# Nanobody mutations against a Bacillaceae HNH nuclease domain-containing protein

The target was an HNH nuclease domain-containing protein from Bacillaceae.

Target sequence: MSFKECRAVPKKVPEKRRKRKAPSSKTRGSISKTEYNRMIEVFGCRCMMCGDPRIEAHHVRFRSQGGRGKWRNLAPLCHCCHQAVHQNRALAERLMAMREDMFGKWYWADEYDLYENGLIKEPLKENFEDFMRREENEEVVRHCTGKEIGGW

Starting nanobody, numbered sequentially rather than by an antibody scheme: QVQLQESGGGLVQAGGSLRLSCTTSGFSSFEYAISWFRQAPGEEREFVGAILWALNKTYYADSVKGRFTISRDNAKNTFYLQMNSLKTEDTAVYYCAAKRYRRRSISNPDYVDYWGQGTQVTVSS

All structures and binding changes below were computed from models of the interface, and none was measured.

## 1. Leu55→Tyr

Leu55, in the nanobody's CDR2, rested against target Phe43, Met102 and Val140. Relative to the starting design, Leu55→Tyr made the nanobody a far poorer predicted binder. The variant could not be placed reliably on the target, possibly because a large ring with a polar tip fitted this hydrophobic patch badly. Leucine stayed.

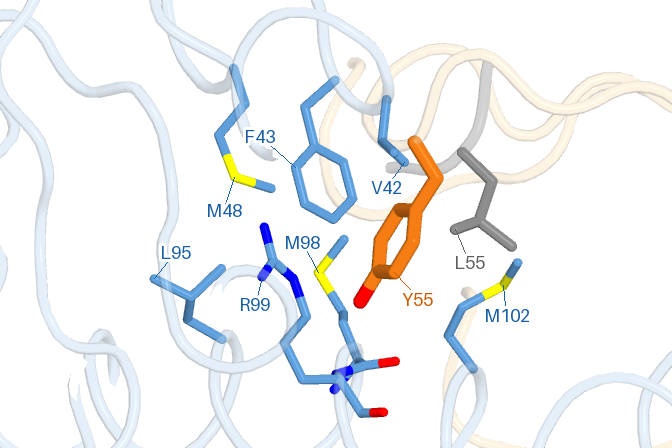
Leu55→Tyr, with the old side chain in gray, the new one in orange, and target residues including Phe43, Met98 and Met102 in blue. These views use one predicted model apiece and draw its polar contacts as dashes; the text counts only contacts that most of the models share.

## 2. Glu31→Asp

Glu31 in CDR1 lay against target Arg94 and formed a salt bridge with it. The Glu31→Asp variant was predicted to bind much worse and was dropped. Asp31 kept the bridge and touched target Met98, but the nanobody shifted, losing hydrogen bonds from Ser28 to target Arg94 and from Trp53 to target Arg46. The shorter acid may have reached its partner only by displacing the loops.

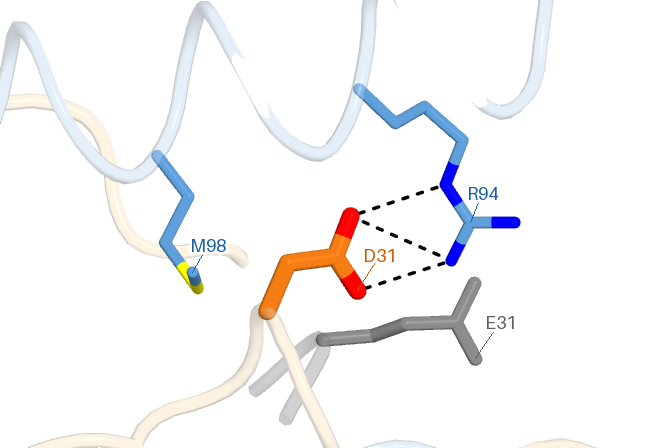
Glu31→Asp beside target Arg94 and Met98, with the old binder laid onto the new pose.

## 3. Lys57→Arg

Lys57 in CDR2 had no consistent contact with the target. Introduced into the starting design, Lys57→Arg was a predicted improvement for binding, and this variant became the current lead. In an adjusted pose, Arg57 hydrogen-bonded to the backbone of target Val42, Glu139 and Val140 and leaned on His143. Its guanidinium group probably bridged several carbonyls more readily than lysine's single amine could.

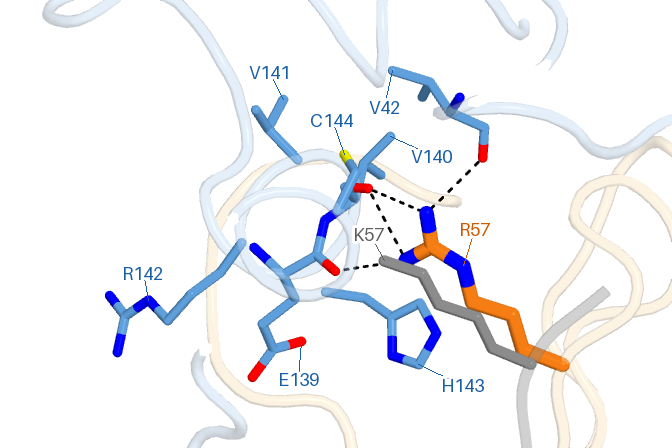
Lys57→Arg with target Val42 and the stretch from Glu139 to Cys144.

## 4. Phe30→Ile

Phe30 in CDR1 sat among target Met49, Leu91, Arg94 and Leu95. In the model, the Phe30→Ile variant looked like a far worse binder than the current lead and was set aside. No dependable binding arrangement emerged. Isoleucine is hydrophobic too, but its smaller, branched shape probably could not fill the space the ring had occupied.

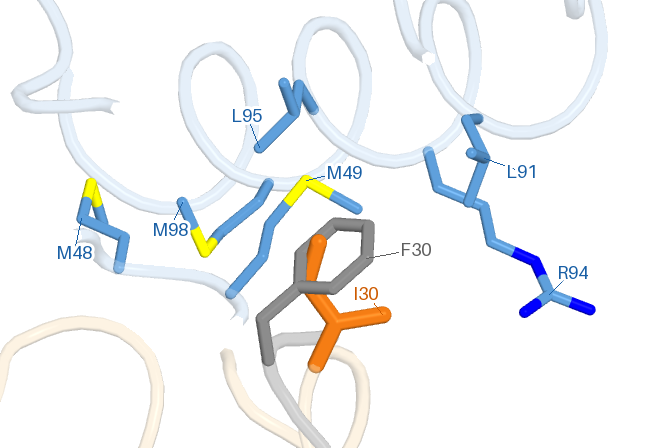
Phe30→Ile among target Met49, Leu91, Arg94 and Leu95.

## 5. Arg57→Leu

Arg57 in CDR2 bonded to the target backbone at Val42, Glu139 and Val140 and touched His143. The computed affinity of the Arg57→Leu variant came out behind that of the current lead, so arginine stayed. Leu57 still met target His143, but its side chain could donate no hydrogen bonds. That loss likely outweighed the packing gained elsewhere in CDR2.

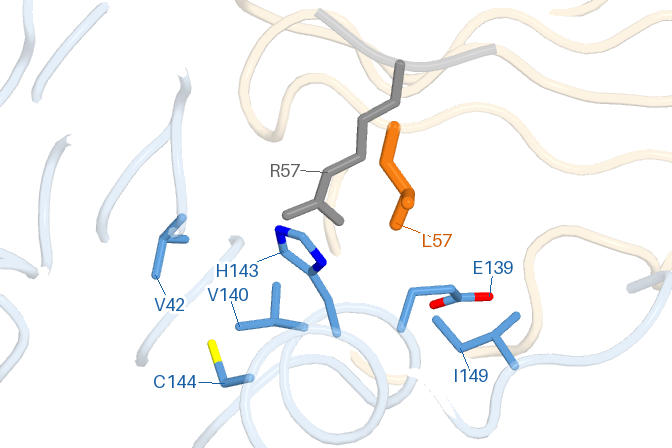
Arg57→Leu near target Val42, Glu139, Val140 and His143.

## 6. Ser29→Asp

Ser29 in CDR1 made no lasting target contact. With Ser29→Asp, predicted affinity decreased sharply, and the mutation was discarded. Asp29 found no steady partner either, yet the pose moved, separating Leu55 from target Val140 and breaking the bond from Tyr101 to target Asn137. The local contacts did not explain the move.

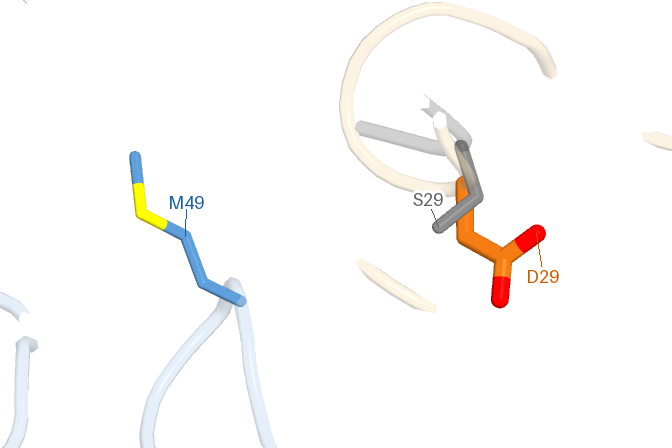
Ser29→Asp shown with target Met49.

## 7. Trp53→Met

Trp53 in CDR2 lay against target Arg46, bonded to it through its own backbone, and also hydrogen-bonded to the backbone of target Met49. Compared with the current lead, Trp53→Met gave a much poorer modelled binder and was not kept. Its position on the target was uncertain. Methionine lacks the indole's flat face and NH donor, and either may have mattered.

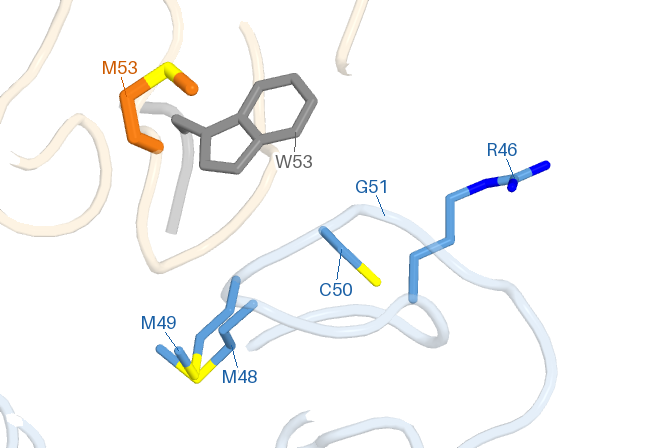
Trp53→Met beside target Arg46, Met48, Met49, Cys50 and Gly51.

## 8. Tyr101→Leu

Tyr101 in CDR3 covered target Met98 and Met102, while its backbone bonded to target Asn137. The prediction for Tyr101→Leu was far weaker binding, so tyrosine remained. The model found no convincing complex. Methionines pair well with aromatic rings, and leucine presumably offered them too little surface.

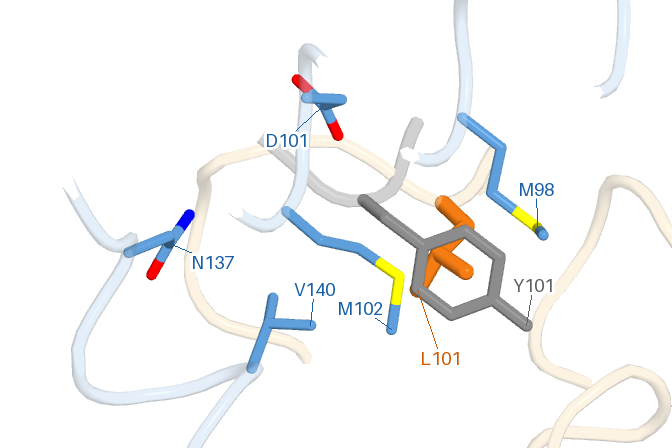
Tyr101→Leu with target Met98, Met102 and Asn137.

## 9. Arg103→His

Arg103 in CDR3 hydrogen-bonded to the backbone of target Arg134 and lay along Glu136 and Asn137. Introduced into the current lead, Arg103→His was about neutral for predicted binding and was not adopted. His103 only grazed target Asn137 and Glu139. The nanobody's Arg104, however, gained a bond to the backbone of target Glu136, which may have compensated.

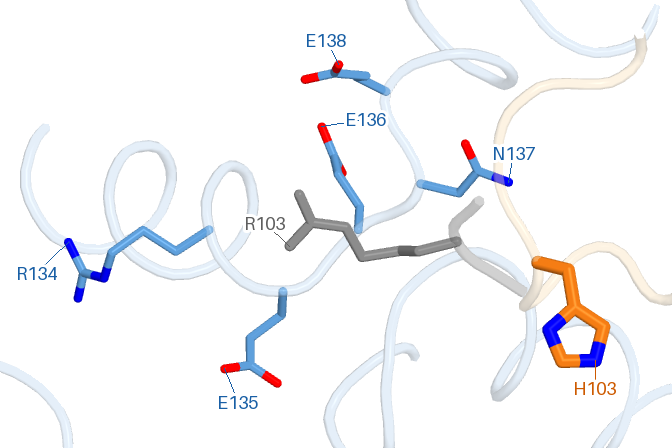
Arg103→His alongside target Arg134 through Glu138.

## 10. Ala54→Ile

Ala54 in CDR2 lightly brushed target Phe43, Met48 and Met98. As modelled, the Ala54→Ile variant looked like a much worse binder than the current lead, and alanine was retained. The variant had no well-defined pose. Alanine's light contacts may have concealed a space too tight for a branched side chain.

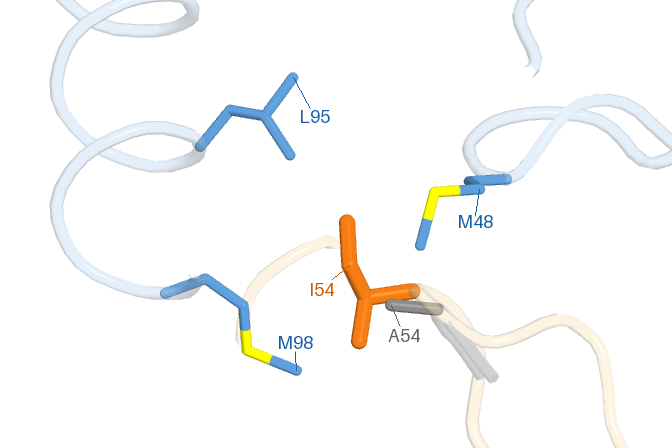
Ala54→Ile near target Met48, Leu95 and Met98.

## 11. Tyr101→Ile

This round again replaced the CDR3 tyrosine that contacted target Met98, Met102 and Asn137. Set against the current lead, the predicted affinity of Tyr101→Ile came out far behind, leaving the lead unchanged. As with leucine, no trustworthy placement was found, suggesting that this position needed more than hydrophobicity, perhaps the ring's shape and reach.

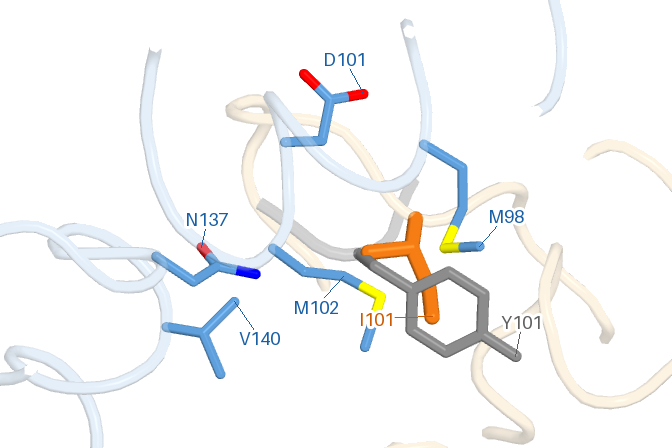
Tyr101→Ile with target Met98, Met102 and Asn137.

## 12. Leu55→Tyr

Leu55→Tyr was next made with Arg57 present, the CDR2 leucine still touching target Phe43, Met102 and Val140. Computed affinity fell steeply, and leucine was kept. Tyr55 contacted target Val42, Phe43, Met102 and Trp152, but the nanobody moved and lost backbone hydrogen bonds from Trp53 to target Arg46 and from Tyr101 to target Asn137. Making room for the ring apparently disturbed those anchors.

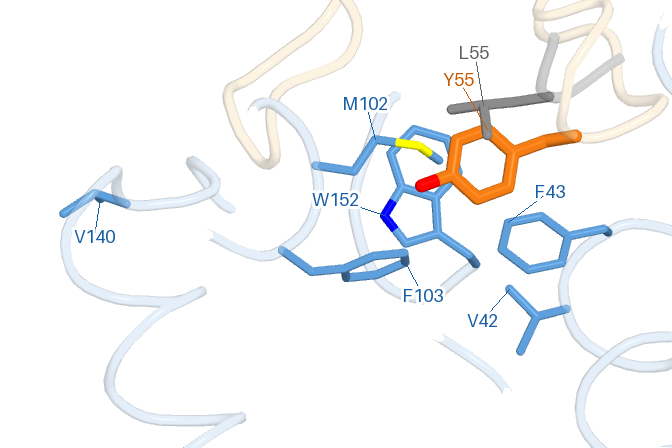
Leu55→Tyr among target Val42, Phe43, Met102, Val140 and Trp152.

## 13. Leu55→Thr

Leu55→Thr put a smaller residue at the same CDR2 position, facing target Phe43, Met102 and Val140. Relative to the current lead, it made a far poorer predicted binder and was rejected. No reliable pose was obtained. Threonine was probably too short and polar for the patch.

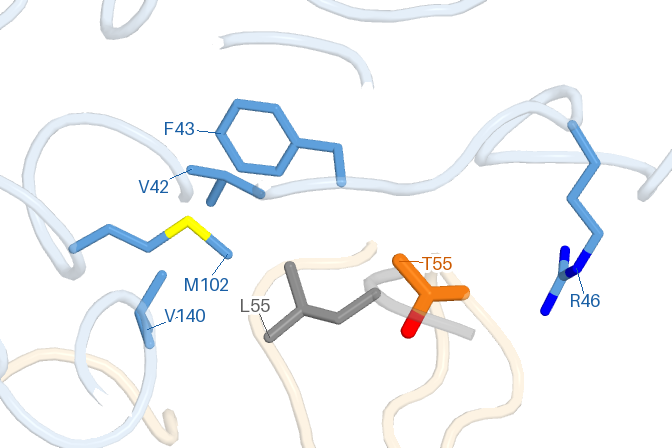
Leu55→Thr near target Phe43, Met102 and Val140, with the variant laid onto the earlier design's pose.

## 14. Phe30→Trp

Phe30→Trp enlarged the CDR1 ring that met target Met49, Leu91, Arg94 and Leu95. This variant was predicted to bind better and became the current lead, carrying Arg57 with it. Trp30 kept those partners and also reached target Met98. Together with the isoleucine result, this suggested that the site rewarded a broad aromatic surface.

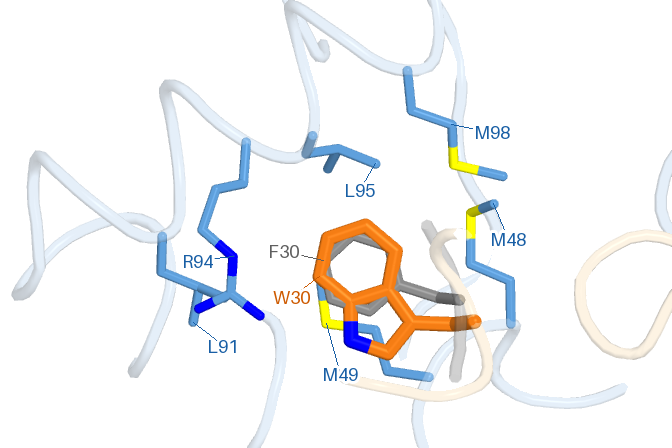
Phe30→Trp among target Met49, Leu91, Arg94, Leu95 and Met98.

## 15. Tyr59→Arg

Tyr59 in CDR2 nestled against target His143, Ile149 and Trp152. In the current lead, Tyr59→Arg was a setback for predicted binding and was not carried forward. Of those partners, Arg59 retained only Trp152. A flexible, charged chain probably covered this largely nonpolar surface less well than the ring.

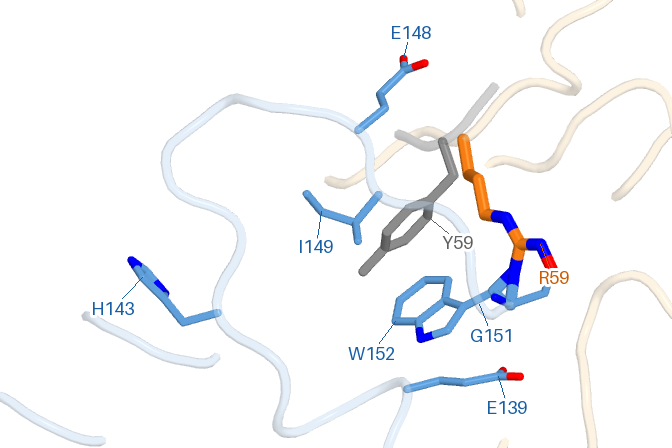
Tyr59→Arg beside target His143, Ile149 and Trp152.

## 16. Arg102→Asn

Arg102 in CDR3 formed a salt bridge with target Asp101, and its backbone bonded to target Asn137. In the model, Arg102→Asn looked like neither a better nor a worse binder than the current lead, which stood. Asn102 still touched target Asp101 and made a backbone-to-backbone bond with target Trp152. The pose shifted, and new packing, including framework Phe47 on target Ile149, may have offset the lost bridge and some lost CDR2 contacts.

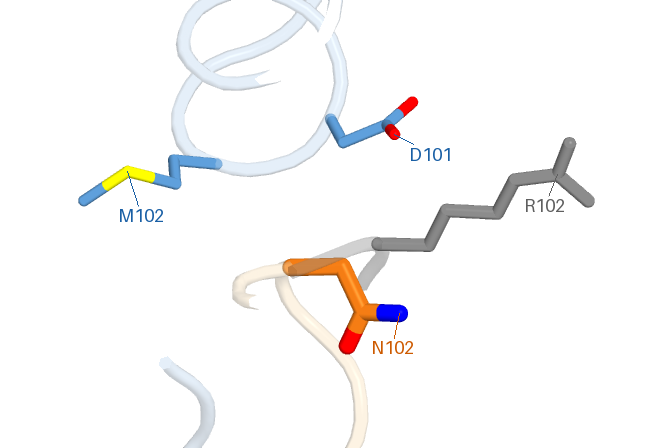
Arg102→Asn with target Asp101 and Met102.

## Final design

The best design overall was Phe30→Trp/Lys57→Arg. It was predicted to bind better than the starting nanobody, and its interface was modelled with confidence.

Final sequence: QVQLQESGGGLVQAGGSLRLSCTTSGFSSWEYAISWFRQAPGEEREFVGAILWALNRTYYADSVKGRFTISRDNAKNTFYLQMNSLKTEDTAVYYCAAKRYRRRSISNPDYVDYWGQGTQVTVSS

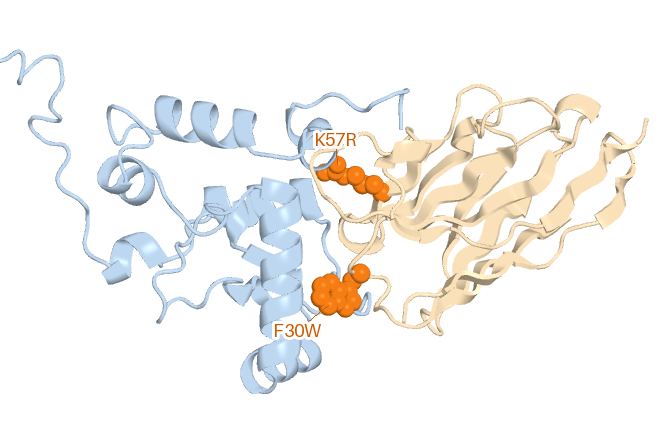
The whole final complex, with the target in pale blue, the nanobody in pale orange, and its Trp30 and Arg57 side chains as orange spheres.

## What the predictions favored

The predictions favored aromatic rings on the target's nonpolar surfaces: tryptophan at binder position 30 against Met49, Leu91, Leu95 and Met98, tyrosine at 101 over Met98 and Met102, and tyrosine at 59 against His143, Ile149 and Trp152. In CDR2 they also preferred Trp53 beside target Arg46, a small Ala54, and a medium-sized, nonpolar Leu55.

Among polar residues, they favored arginine at binder position 57 to bond to the target backbone, and glutamate's length at 31 to pair with target Arg94. Binder positions 102 and 103 each tolerated the one replacement tried.

The changes to avoid, by these predictions, were removing the binder's rings at 30, 53, 59 or 101, adding bulk at 54 or 55, placing threonine at 55 or leucine at 57, and introducing aspartate at 31 or even at 29, which had no steady contact of its own.